# Shaping a minibinder against PqqD

The target is coenzyme PQQ synthesis protein D (PqqD) from Ketogulonicigenium.

Target sequence: MASLTITEDLPLRLHRQVRLRWDKARGLWLLLAPEKILVPDETCVAVLQELDGGPLAGAIDRLAAKYNAPRDVIAADVIDVLQDLANRGYLLSEEPARHG

Starting binder sequence: GLRLIRVRYSIEKPDGSKPFVEVPDPPSRLAAYQVIFDTADAILNGKAPDTDLARQFRRRFSPADRSLMRDVLREQIAELRAQ

Every structure here, and every judgement of stronger, weaker or unchanged binding, is computed rather than measured.

## The third helix and the first strand

Q: What happens with tyrosine in place of Leu68 and aspartate in place of Glu79, both in the binder's third helix?

A: The pair is predicted to be very harmful. In the starting binder, our working design, Leu68 rests against the target's Arg26, Leu30 and Ile37, while Glu79 forms a salt bridge with target Arg19. The variant cannot be placed reliably on PqqD, and this result alone cannot apportion blame.

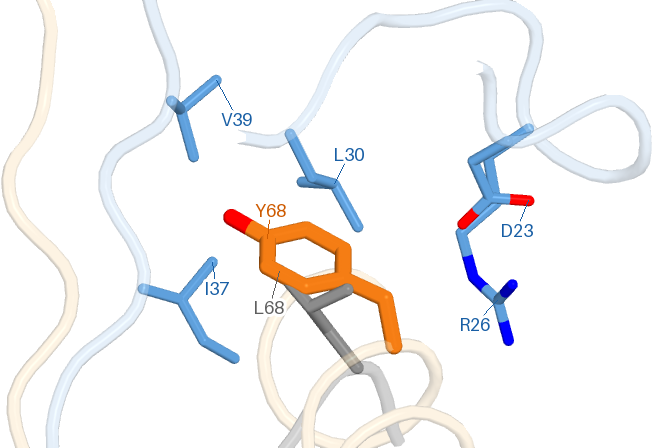
Tyrosine (orange) in place of Leu68 (gray), with target residues including Arg26, Leu30 and Ile37 in blue. Each close-up shows one of several predicted models, with close polar atoms joined by dashes; the description keeps to bonds found in a majority of the models.

Q: How about asparagine in place of Ile11, in the first strand, with aspartate in place of Glu75, in the third helix?

A: This too is predicted to be very harmful, leaving no dependable binding arrangement. Ile11 originally touches target Ile37, and Glu75 pairs with target Arg21. Making a hydrophobic contact polar could be responsible, as could shortening the acid's reach.

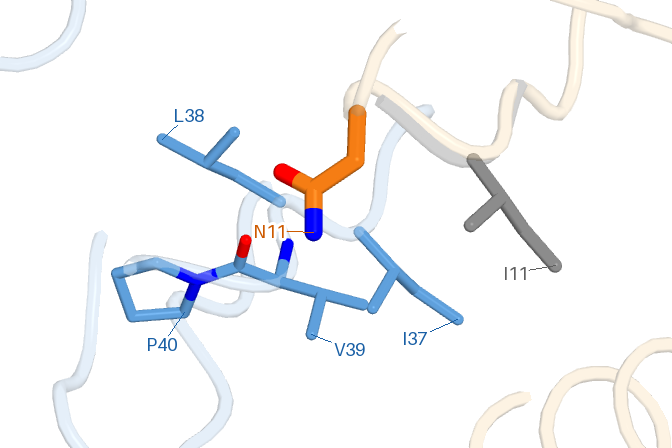
Asparagine in place of Ile11, overlaid on the earlier pose, near target Ile37, Leu38 and Val39.

Q: Suppose the third helix has alanine in place of Leu68 and glycine in place of Glu75?

A: Severe harm is predicted, and the binder's position becomes uncertain. Alanine removes most of leucine's packing surface, while glycine removes the charge facing target Arg21 and tends to loosen helices. Either might matter.

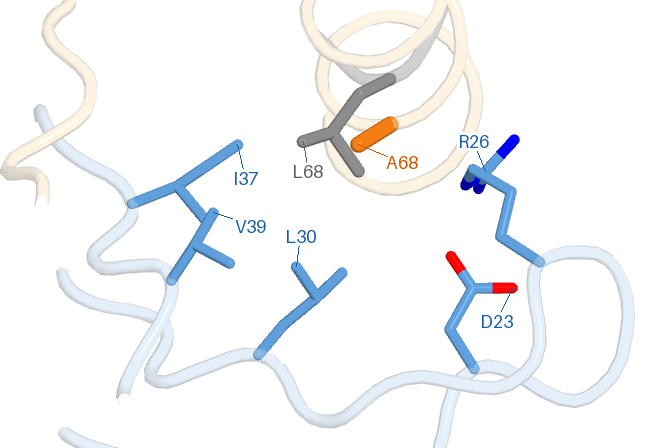
Alanine in place of Leu68, near target Arg26, Leu30 and Ile37.

Q: What does lysine in place of Tyr9 do in the first strand?

A: On its own, it is predicted to be very harmful. Tyr9 lies across the target's Glu35, Lys36 and Ile37, and the variant has no convincing bound structure. A flexible, positive chain is probably a poor replacement for that broad ring, particularly beside a target lysine.

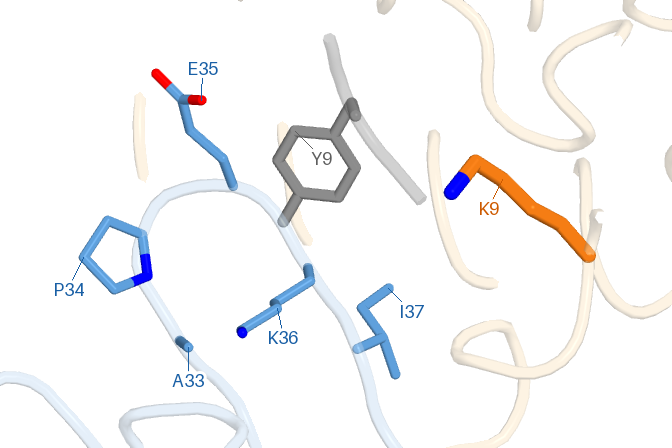
Lysine in place of Tyr9, overlaid on the earlier pose, beside target Glu35, Lys36 and Ile37.

Q: And alanine in place of Leu68, with nothing else changed?

A: Even alone, this is predicted to be very harmful, again with no reliable placement. The earlier glycine is therefore unnecessary for a large loss. Alanine seems too small to fill the space among target Arg26, Leu30 and Ile37.

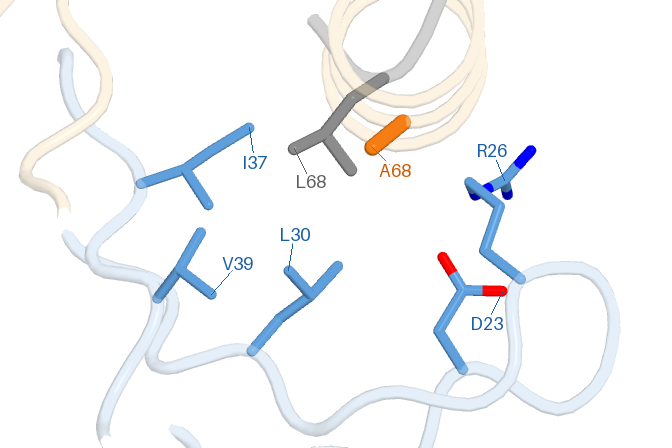
Alanine in place of Leu68, with target Asp23, Arg26, Leu30, Ile37 and Val39.

Q: Farther along that helix, what follows from valine in place of Glu79?

A: It is predicted to be harmless, faring about as well as the working design, which keeps its glutamate. The salt bridge to target Arg19 disappears, and valine finds no lasting partner. That bridge looks dispensable, which points toward position 68 as the trouble in the first variant.

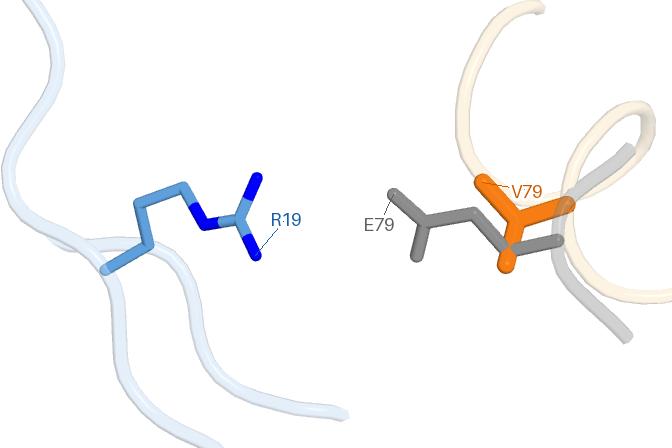
Valine in place of Glu79, with target Arg19.

## The first strand and its adjoining loop

Q: What if the strand carries aspartate in place of Ser10 and phenylalanine in place of Glu12?

A: Together they are predicted to be helpful, and both enter the working design. The backbone hydrogen bonds persist, from position 10 to target Glu35 and Ile37 and from position 12 to target Ile37 and Val39. Phenylalanine gives up glutamate's salt bridge to target Arg88 and hydrogen bond to Tyr90, lying against the target's Lys36 as well as Leu38. Binder Arg29 also loses its packing against target Glu35. Neither substitution can be credited separately.

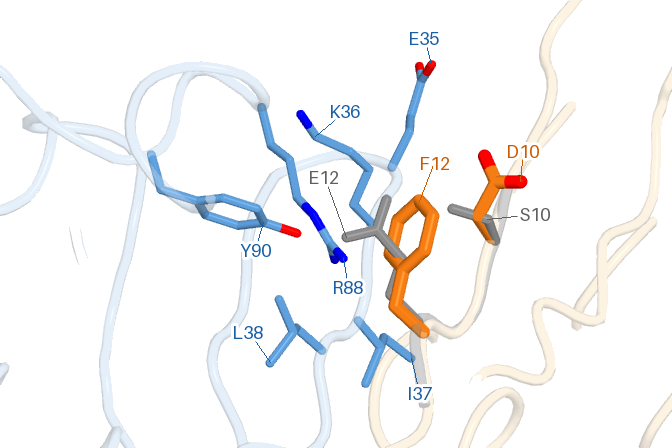
Aspartate in place of Ser10 and phenylalanine in place of Glu12, near target Lys36, Leu38 and Arg88.

Q: Between those positions, how does tryptophan in place of Ile11 fare?

A: The prediction is that it is very harmful. Tryptophan still touches target Ile37, but binder Leu68 no longer does. The bulky ring may disrupt the way strand and helix share that residue.

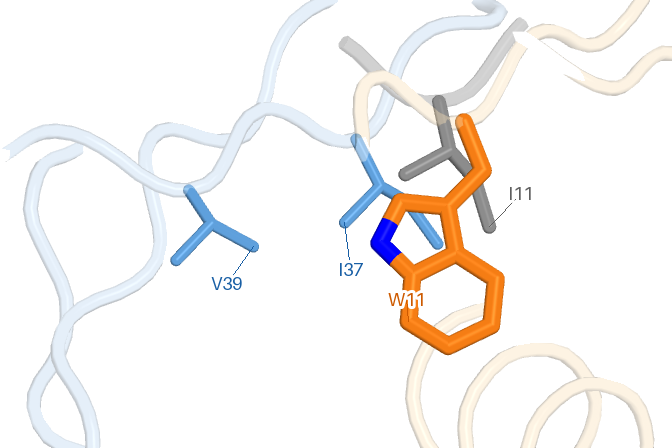
Tryptophan in place of Ile11, beside target Ile37 and Val39.

Q: Just into the loop, what comes of tyrosine in place of Lys13?

A: This substitution is predicted to be helpful and joins the working design. Lysine only grazes target Val39, whereas tyrosine settles against it. An aromatic face plausibly covers this hydrophobic side chain better.

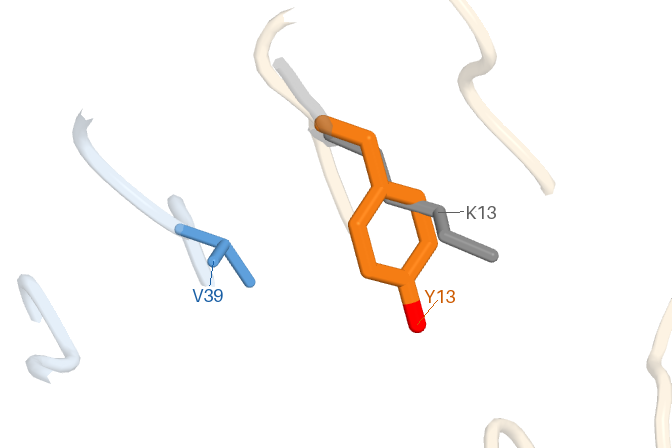
Tyrosine in place of Lys13, next to target Val39.

## The middle of the third helix

Q: What is the effect of methionine in place of Val72?

A: A harmful one is predicted, so valine stays. Methionine keeps the contacts with target Leu32 and Ile37 and also reaches Leu30, while binder Asp71 gains packing against target Arg26. These added contacts do not explain the loss.

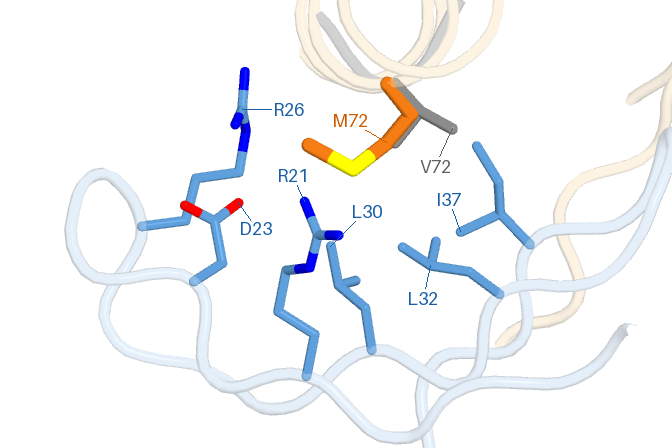
Methionine in place of Val72, near target Leu30, Leu32 and Ile37.

Q: One turn away, what about phenylalanine in place of Leu68?

A: It is predicted to be very harmful. On the target, the ring keeps Arg26 and picks up Leu28, but abandons Leu30 and Ile37. Hydrophobicity alone appears insufficient here, where leucine's branched shape may fit in a way that a flat ring cannot.

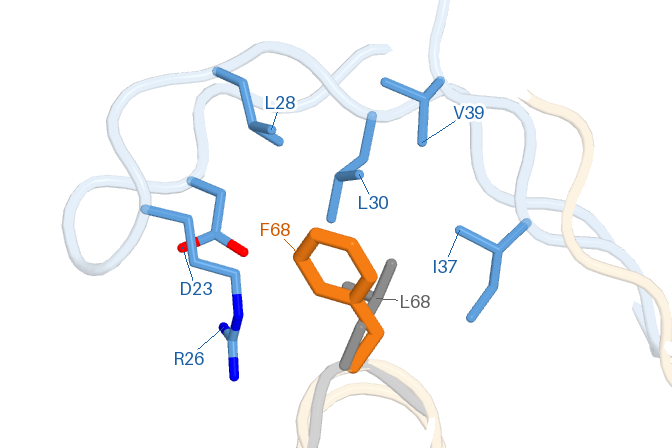
Phenylalanine in place of Leu68, with target Arg26, Leu28, Leu30 and Ile37.

## The strand and the helices

Q: What happens with glutamate in place of Phe12, restoring the strand's original residue?

A: The reversal is predicted to be helpful, and the working design adopts it while keeping Asp10 and Tyr13. Glu12 retains the backbone bonds and the contact with target Leu38, and forms salt bridges with target Lys36 and Arg88. Binder Asp10 now also packs and pairs with Lys36. These attractions seem to outweigh binder Lys18 coming near that same positive charge and binder Val7 losing touch with target Glu35. The earlier gain may thus have come from Asp10, although it is never tested alone.

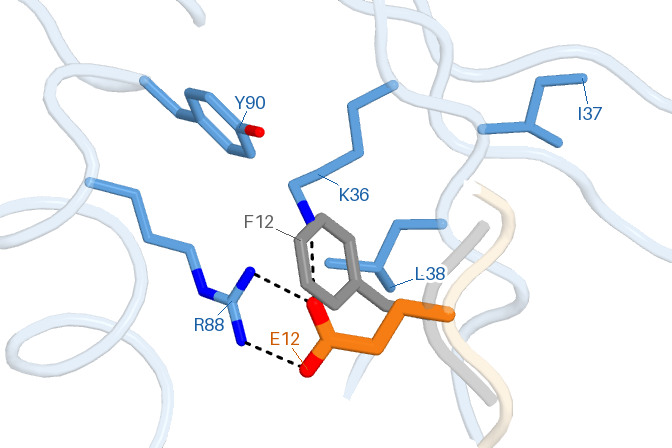
Glutamate in place of Phe12, near target Lys36, Leu38 and Arg88.

Q: In the first helix, what does phenylalanine in place of Tyr33 bring?

A: Essentially no change: it is predicted to be harmless, but is not carried forward. The hydrogen bonds to target Glu35 vanish with the hydroxyl, while the ring's packing remains. Elsewhere, binder Gln76 gains a hydrogen bond to the backbone of target Ala33, and binder Pro14 loses contact with target Asp41. The hydroxyl appears optional.

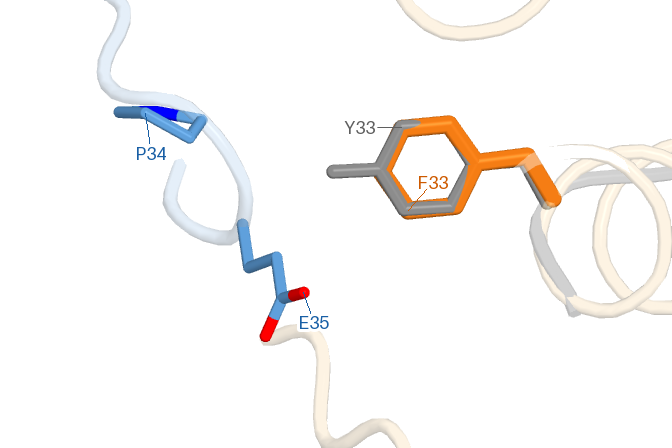
Phenylalanine in place of Tyr33, beside target Pro34 and Glu35.

Q: How does the binder respond to valine in place of Ile11 together with asparagine in place of Leu68?

A: The combination is predicted to be very harmful, and no trustworthy complex emerges. Both original residues touch target Ile37; one now becomes smaller and the other polar. Losing Leu68 could suffice, judging from earlier variants, but valine's share is unknown.

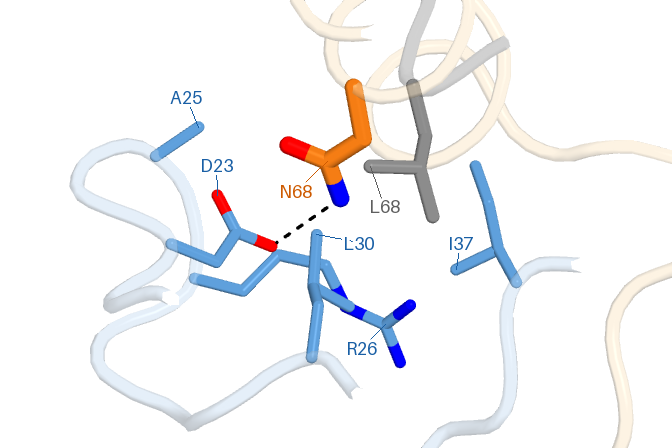
Asparagine in place of Leu68, near target Arg26, Leu30 and Ile37.

## The loop beyond the strand

Q: What should we expect from tyrosine in place of Lys18, in the loop?

A: It is predicted to be harmful. Lys18 sits near target Lys36, so removing its charge might seem attractive. Yet tyrosine makes no consistent target contact, and binder Tyr33 loses a hydrogen bond to target Glu35. Since that hydroxyl appears optional, the contacts leave the result largely unexplained.

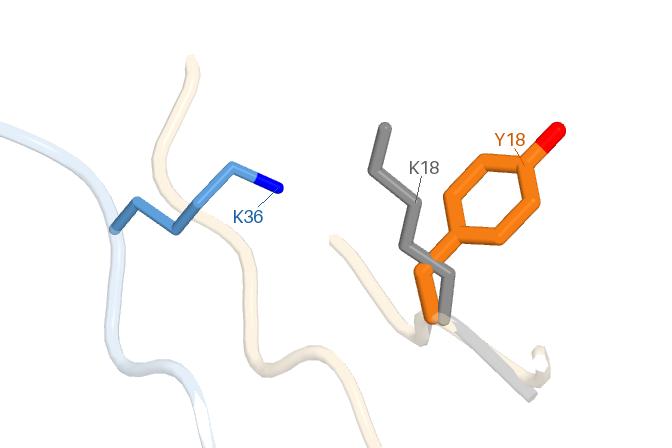
Tyrosine in place of Lys18, with target Lys36.

Q: And tryptophan in place of Lys18?

A: Harm is predicted here as well, and lysine stays. Tryptophan merely brushes target Lys36. Binder Val7 regains contact with target Glu35, while Tyr33 again loses a hydrogen bond to it. Perhaps both aromatic residues disturb the loop's shape.

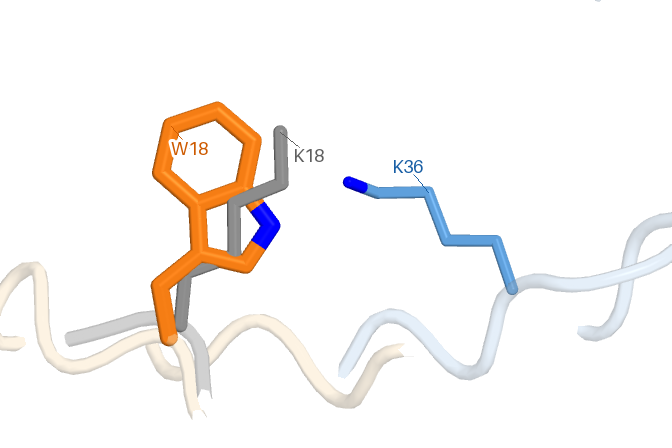
Tryptophan in place of Lys18, with target Lys36.

## The whole interface

The best design has aspartate in place of Ser10 and tyrosine in place of Lys13. It is predicted to bind far better than the starting binder, with a confidently modelled interface.

Final sequence: GLRLIRVRYDIEYPDGSKPFVEVPDPPSRLAAYQVIFDTADAILNGKAPDTDLARQFRRRFSPADRSLMRDVLREQIAELRAQ

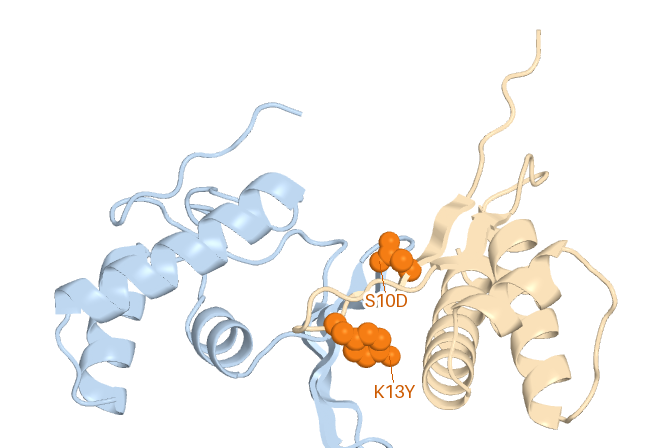
The final complex, with the target pale blue, the binder pale orange and the changed side chains, Asp10 and Tyr13, as orange spheres.

The predictions favor a binder strand that pairs its backbone with the target's Glu35, Ile37 and Val39, with closely fitted side chains around Ile37. On the binder, that means an aromatic Tyr9 and branched, hydrophobic Ile11, Leu68 and Val72.

Around this core, they favor acids at binder positions 10 and 12, facing the target's Lys36 and Arg88, and tyrosine at 13 against target Val39. Binder Arg29, Asp71 and Glu75 keep salt bridges to target Glu35, Arg26 and Arg21 respectively, though their individual worth is untested. The binder's Glu79 charge and Tyr33 hydroxyl each look expendable.

The binder changes they argue against are shrinking Leu68 or making it aromatic, lysine at 9, tryptophan at 11, methionine at 72 and aromatic rings at 18. In these models, matching shape and charge counts for more than adding bulk.